Side-chain replacements in a nanobody against a Termititenax putative acetyltransferase

The target was a putative acetyltransferase from Termititenax, possibly a single domain of the protein.

Target sequence: MHKIITINNCTAGRVEYTIAADELQILDVYVQPEYRRQGLAENALRELFGENPRLNNAYLEVRVSNQAALNLYLKLGFTKTGLRKNYYSTPVEDAVLLRKELTRVV

Starting nanobody: QVQLQESGGGLVQPGGSLRLSCAASGSVSDIRVMGWYRQPPGKQREWVATIFSDGSTYYADSVKGRFAISRDNAKNTVYLQMNDLKPEDTAVYYCNAATHYGDSWGQGTQVTVSS

Predicted starting complex, target first:
């Protein structure tokens, strides 16, 4: 499933996600270079949560080296729930596992 | 690292066509998203088209219906087919590739549309 990130009716990026039962899995977040660092990804994720009020949790994985994405998700109220060694390939890298409870902030 | 090389630019009359190519080399398995951007004379660089790894494509309103982005995965090459070219399409066209570690940009190819 995809949510398109728009600004002034222009396509600025997208969120790729799946929903299984009442759980949201965020697979990828992309913003065009010229629109980065303007809060568009944050706003799109908040809209996605609001559009799906029956969901209990959101989950994602992020490369341990991806501090920008990690900071975004922590700001959105995600918390670290674990580490998955050698989860990524090309190059091999660990993943930080993150969860957000959508019915309350923890 | 990913390196990008654009080709296919040139002079064309209004109403003509060009096909731009962007050949990717290096760590090409890292590429998540590829796209075309352009910088008209005296203006800021603007988005033209994007292709995602699942084959989904998106276009700026100014080029929709005239331009088509496509990919040849065997050649690690992205194309921009530009039809019904107009003087306002005159720009340096840049290829972009997004990876997990940041973006790579090509050096650009000039497209000039004049009578």
């Amino acid at each position: 499933m995809h949510k398109i990130i728009t600004i002034n009716n222009c396509t600025a990026g997208r969120v790729e996600y799946t929903i299984a039962a009442d759980e949201l899995q965020i697979l990828d977040v992309y913003v065009q270079p010229e629109y980065r660092r303007q809060g568009l990804a944050e706003n799109a994720l908040r809209e996605l949560f609001g559009e799906n009020p029956r969901l209990n949790n959101a989950y994602l994985e992020v490369r341990v080296s991806n501090q920008a994405a990690l900071n975004l998700y922590l700001k959105l109220g995600f918390t670290k729930t674990g580490l998955r060694k050698n989860y990524y390939s090309t190059p091999v890298e660990d993943a930080v596992l993150l969860r957000k409870e959508l019915t309350r902030v923890v | 690292q990913v390196q990008l090389q654009e080709s296919g630019g040139g002079l064309v009359q209004p109403g003509g066509s060009l096909r731009l190519s962007c050949a990717a080399s290096g760590s090409v398995s890292d590429i998540r998203v590829m796209g075309w951007y352009r910088q008209p004379p005296g203006k800021q660089r603007e988005w033209v088209a994007t292709i995602f790894s699942d084959g989904s494509t998106y276009y700026a309103d100014s080029v929709k219906g005239r331009f088509a982005i496509s990919r040849d995965n065997a050649k690690n090459t992205v194309y921009l087919q530009m039809n019904d070219l107009k003087p306002e399409d005159t720009a340096v066209y840049y290829c972009n590739a997004a990876t997990h570690y940041g973006d790579s940009w090509g050096q650009g190819t000039q497209v000039t549309v004049s009578s």

The site spanned strand residues including Ile4, Arg14, Tyr30 and Arg63, helical Pro33 and Glu34, and loop residues including Arg36, Thr90, Pro91 and Glu93. Numbering is sequential along each chain and follows no antibody scheme. All structures and binding changes were computed, and none was checked by measurement. Each candidate carried nanobody replacements made in the parent, the best design so far.

1. D30Y replaced a CDR1 aspartate that grazed target Thr90 and Pro91, and S56M a CDR2 serine that grazed target His2 and Arg14. Predicted affinity was higher than the parent's, and both were kept. Nanobody Tyr30 rested against Thr90 and Pro91, a plausible fit for an aromatic ring, while Met56 remained peripheral. Nanobody Tyr58 gained contact with Arg14, and Ala98 loosened from target Tyr30.

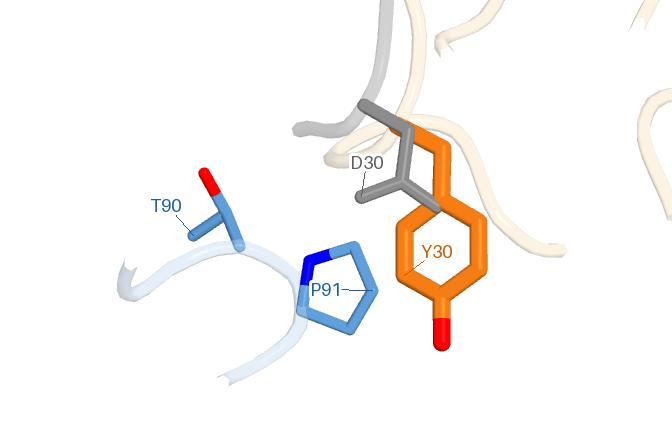
D30Y beside target Thr90 and Pro91, with the old side chain gray, the new one orange and target residues blue. Dashes in these pictures mark polar contacts in a single prediction; a bond that most other predictions lack is treated as absent in the text.

2. M34T changed a CDR1 residue with no steady target contact, and A98N a CDR3 alanine that brushed target Tyr30 and Arg36. Think of the pair as a predicted upgrade; both were carried forward. Thr34 made no lasting contact, but Asn98 lay against target Tyr30, perhaps filling space left by alanine. Neither was tested alone.

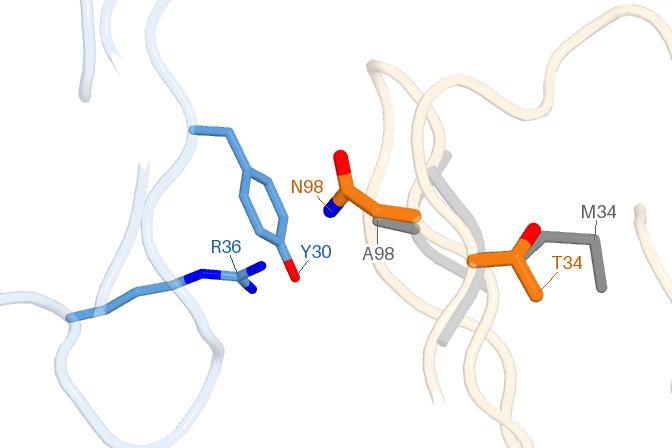
A98N and M34T, with target Tyr30 and Arg36.

3. Y30D removed the ring against target Thr90 and Pro91, and N98S shortened the residue against target Tyr30. Judged against the parent, they conferred greatly diminished predicted binding. The pose shifted, Asp30 only skimmed the loop, and Ser98 hydrogen-bonded to target Arg36. That bond apparently could not offset the lost packing.

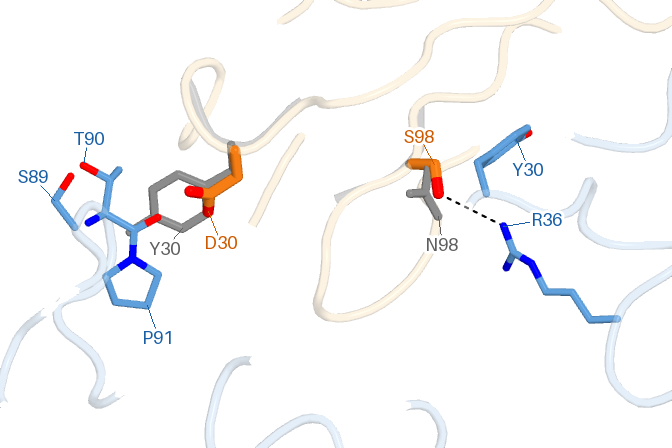
N98S and Y30D, with target Tyr30, Arg36, Thr90 and Pro91.

4. N98I replaced the asparagine against target Tyr30, and D103E lengthened the CDR3 aspartate salt-bridged to target Arg36. The variant was predicted to bind far worse, and no reliable pose emerged. Isoleucine's branching or glutamate's extra reach may have disturbed the fit.

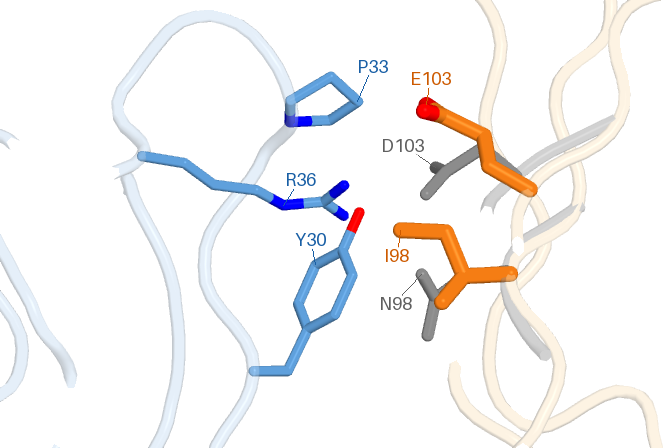
N98I and D103E laid onto the parent's pose, with target Tyr30, Pro33 and Arg36.

5. T50H altered a CDR2 residue without steady target contact, while D54Q neutralized an aspartate that hydrogen-bonded to target His2 and paired with target Arg14. Predicted affinity was far lower, and the binding mode was uncertain. Losing the salt bridge was a likely cost, though histidine's bulk could also have mattered.

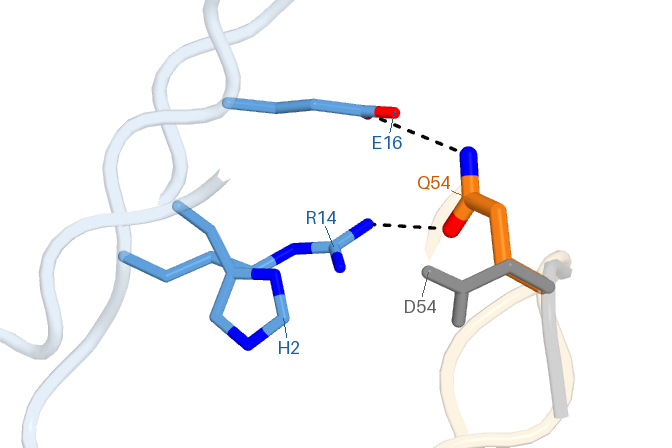
D54Q with target His2, Arg14 and Glu16.

6. D54L removed the same carboxylate from target His2 and Arg14, and Y58R replaced a CDR2 ring lying across target Ile4, Thr11 and Arg14. These amounted to a large predicted downgrade, with no dependable placement. Exchanging a negative charge for a nearby positive one probably suited Arg14 poorly.

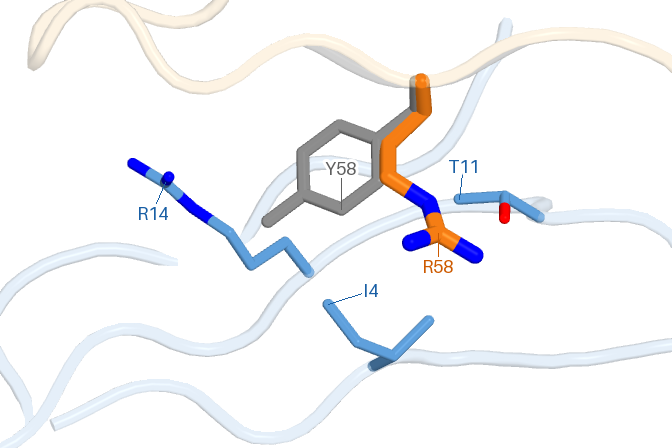
Y58R laid onto the parent's pose, with target Ile4, Thr11 and Arg14.

7. R32T removed a CDR1 arginine that paired with target Asp28 and hydrogen-bonded to the target's Val29 backbone; D103E again lengthened the partner of target Arg36. Against the parent, modelled binding was greatly diminished, and the complex could not be placed with confidence. Either salt bridge might have been responsible.

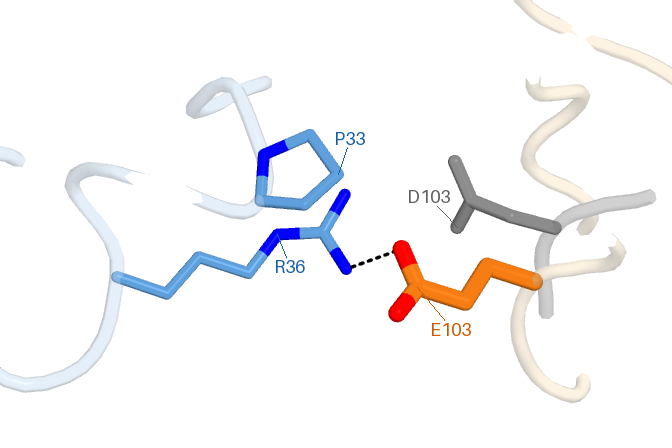
D103E with target Pro33 and Arg36.

8. V33A trimmed a CDR1 valine nestled against target Tyr30. The variant was predicted to bind far worse and had no trustworthy pose. This lone replacement suggested that valine's two methyl groups supported the target's ring or the nanobody's own loop.

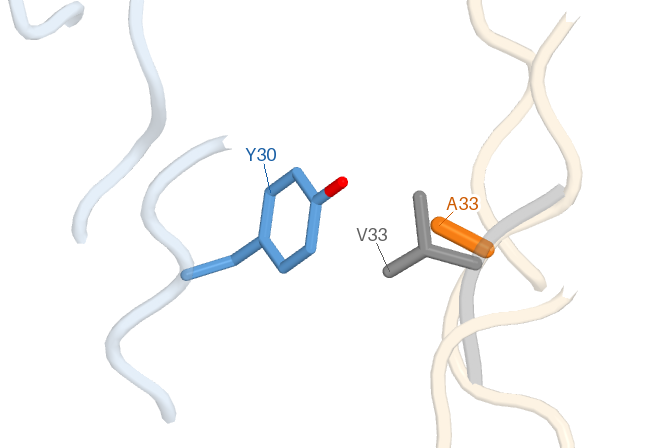
V33A laid onto the parent's pose, with target Tyr30.

9. R32F put an aromatic ring in place of the arginine bonded to target Asp28 and Val29. Computed affinity was far lower, and the pose was unresolved. Like threonine, phenylalanine lacks arginine's charge and long hydrogen-bonding reach, which may explain the loss.

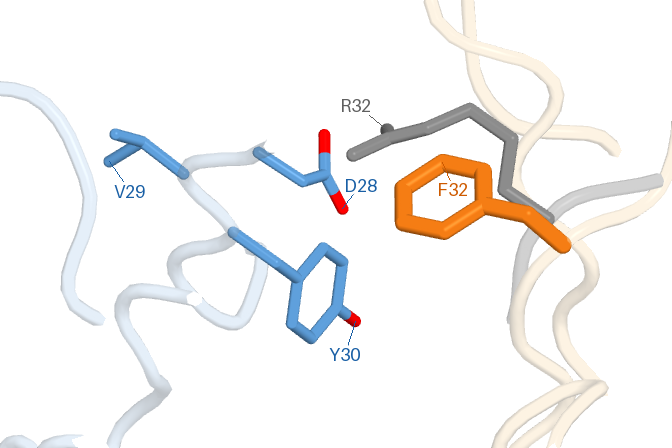
R32F with target Asp28, Val29 and Tyr30.

10. N98Y enlarged the asparagine beside target Tyr30. Think of it as a large downgrade to predicted binding. The new ring contacted target Tyr30 and Arg36, but nanobody Tyr101 lost its hydrogen bond to target Arg63. The added bulk may have nudged CDR3 out of position.

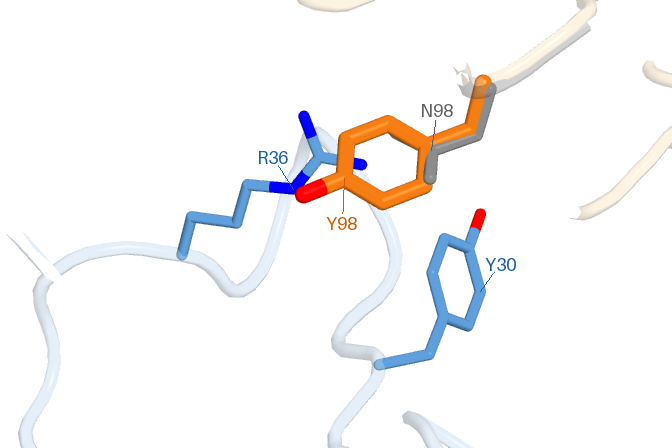
N98Y with target Tyr30 and Arg36.

11. N98S shortened that same neighbor of target Tyr30, and G102D added charge at a CDR3 glycine with no steady target contact. Relative to the parent, they conferred diminished predicted binding. Ser98 only brushed target Tyr30 and Arg36, and Asp102 found no partner, although nanobody Tyr101 settled against target Arg63. Reduced packing or lost glycine flexibility could account for this.

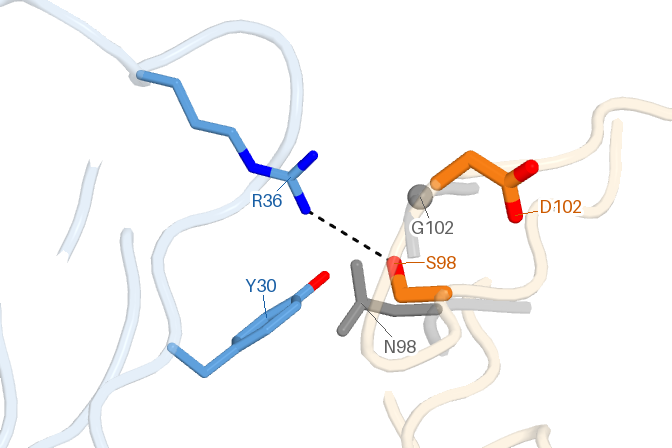
N98S and G102D, with target Tyr30 and Arg36.

12. F52P replaced a CDR2 phenylalanine pressed against target Arg14 and Tyr30. The variant was expected to bind far worse, with no credible pose. Proline removed a ring suited to both arginine and tyrosine, and may also have strained the backbone.

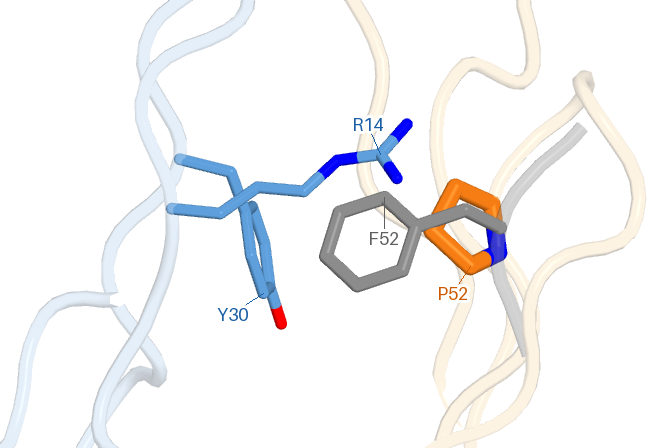
F52P with target Arg14 and Tyr30.

13. D54W exchanged the aspartate bonded to target His2 and Arg14 for tryptophan. Predicted affinity was far lower, and the placement was unreliable. Together with the glutamine and leucine candidates, this single replacement pointed to a need for a small acidic side chain.

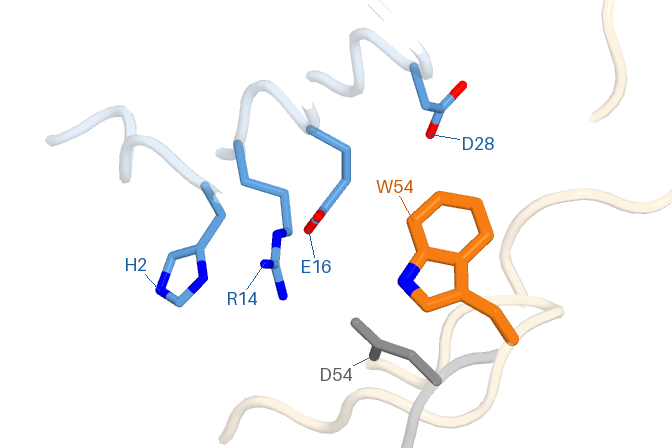
D54W with target His2, Arg14, Glu16 and Asp28.

14. F52L removed the ring against target Arg14 and Tyr30. Y101R replaced a CDR3 tyrosine that hydrogen-bonded to target Arg63 and Glu93 and leaned on target Pro91 and Glu93. The pair was a large predicted downgrade and left the pose undetermined. Two aromatic surfaces went at once, and Arg63 may have repelled the new arginine.

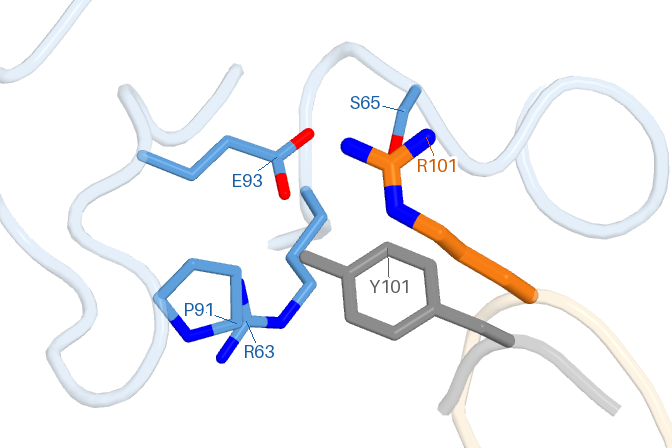
Y101R with target Arg63, Ser65, Pro91 and Glu93.

15. Y58L shrank the tyrosine spanning target Ile4, Thr11 and Arg14. Judged against the parent, it conferred improved predicted binding and was kept. Leu58 retained only the Ile4 contact, while nanobody Met56 now lay against target His2 and Arg14. Leucine probably matched the aliphatic Ile4 while leaving methionine room to settle.

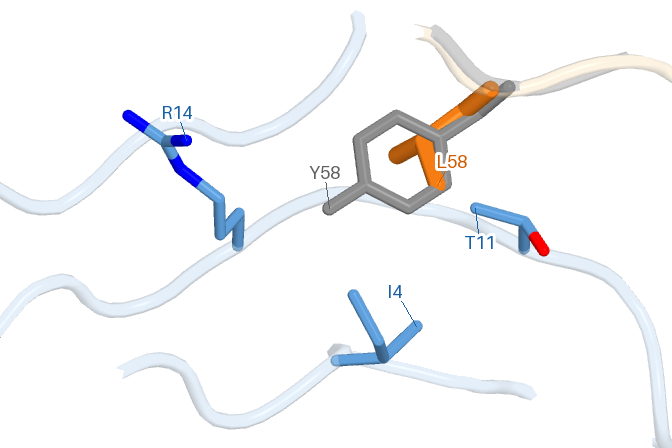
Y58L with target Ile4, Thr11 and Arg14.

16. Y101L replaced the tyrosine that touched target Pro91 and hydrogen-bonded to target Glu93, and D103Y the aspartate paired with target Arg36. The variant was predicted to bind far worse. Leu101 lost steady contact, while Tyr103 met target Pro33 and Arg36 and hydrogen-bonded to the target's Val31 backbone. Nanobody Tyr37 and His100 also gained contacts, with target Gln32 and Pro91 respectively, but these seemingly could not replace the lost polar pairings.

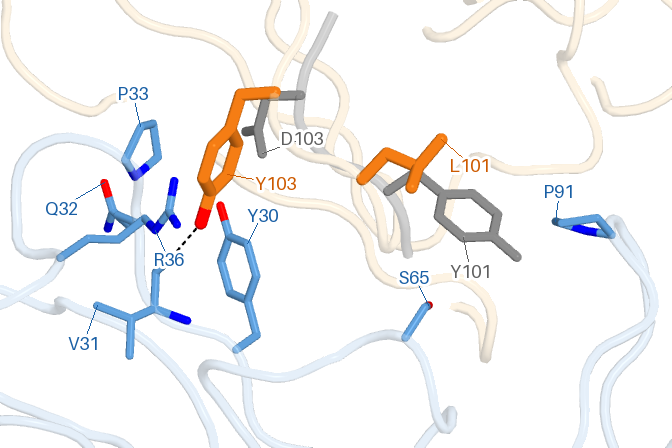
D103Y and Y101L, with target Val31, Pro33, Arg36 and Pro91.

17. F52S put a small polar residue where phenylalanine met target Arg14 and Tyr30. Modelled affinity was far lower, with no convincing pose. Serine lacks proline's backbone constraint, so the missing ring became the simplest explanation for the results at this position.

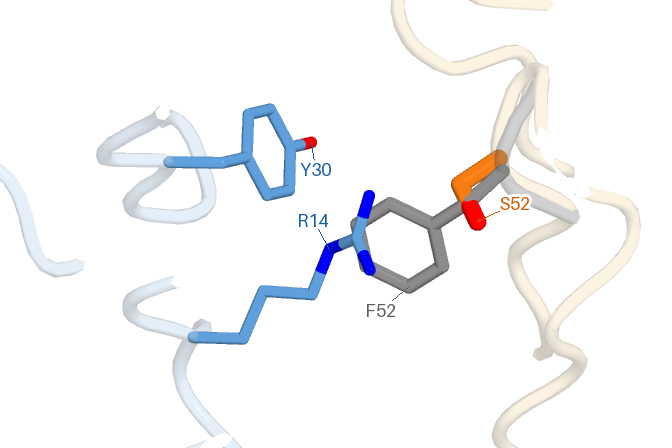
F52S with target Arg14 and Tyr30.

18. Y30S removed the ring against target Thr90 and Pro91, and M56E replaced the methionine against target His2 and Arg14. Think of these as a predicted downgrade. Ser30 merely grazed Thr90, whereas Glu56 kept both neighbors, hydrogen-bonding to His2 and salt-bridging to Arg14. Lost loop packing, or the cost of burying another charge, may have outweighed those bonds.

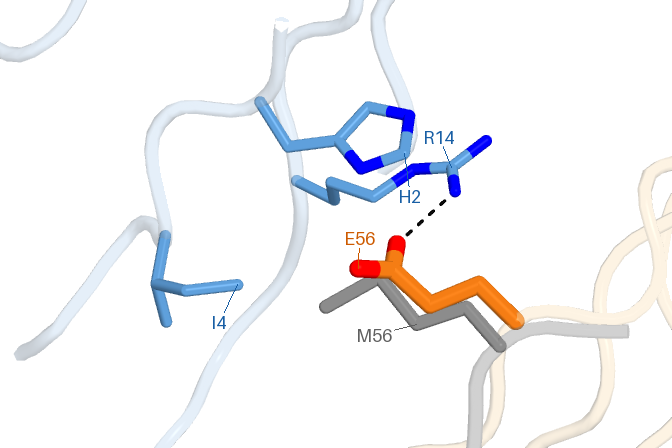
M56E with target His2, Ile4 and Arg14.

The best design was candidate 15, carrying D30Y, M34T, S56M, Y58L and A98N. It was predicted to bind far better than the starting nanobody, with a moderately confident interface.

Final nanobody: QVQLQESGGGLVQPGGSLRLSCAASGSVSYIRVTGWYRQPPGKQREWVATIFSDGMTLYADSVKGRFAISRDNAKNTVYLQMNDLKPEDTAVYYCNANTHYGDSWGQGTQVTVSS

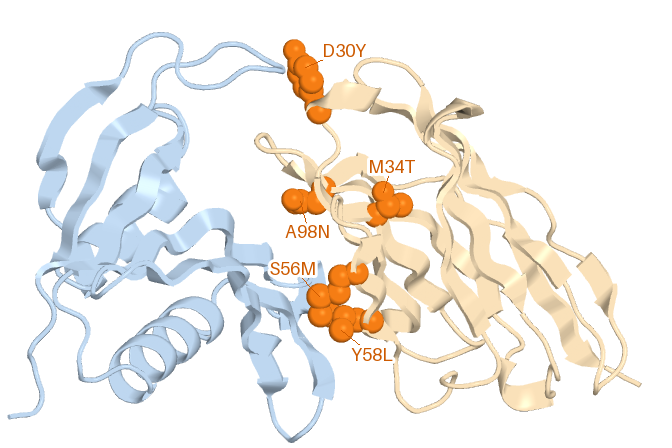
The final complex, with the target pale blue, the nanobody pale orange and side chains differing from the start as orange spheres.

The predictions favored surrounding target Tyr30 with nanobody Val33, an aromatic Phe52 and a modestly sized Asn98. They favored aspartates at nanobody positions 54 and 103, facing target Arg14 and Arg36, even though Asp54 sat near the like-charged target Glu16. Nanobody tyrosines at 30 and 101 suited the target loop around Pro91, while Met56 and Leu58 suited target His2, Arg14 and Ile4. Support for positions 30, 56, 101 and 103 came only from paired replacements. Nanobody Arg32 also appeared worth keeping, although it was not among the final model's contacts. Framework Tyr37, Arg45, Trp47 and Trp105 contacted the target but were never varied.

The predictions disfavored shrinking positions 33 or 52, neutralizing 54 and adding a large ring at 98. Extra contacts were a poor guide when existing packing or polar bonds were lost to obtain them.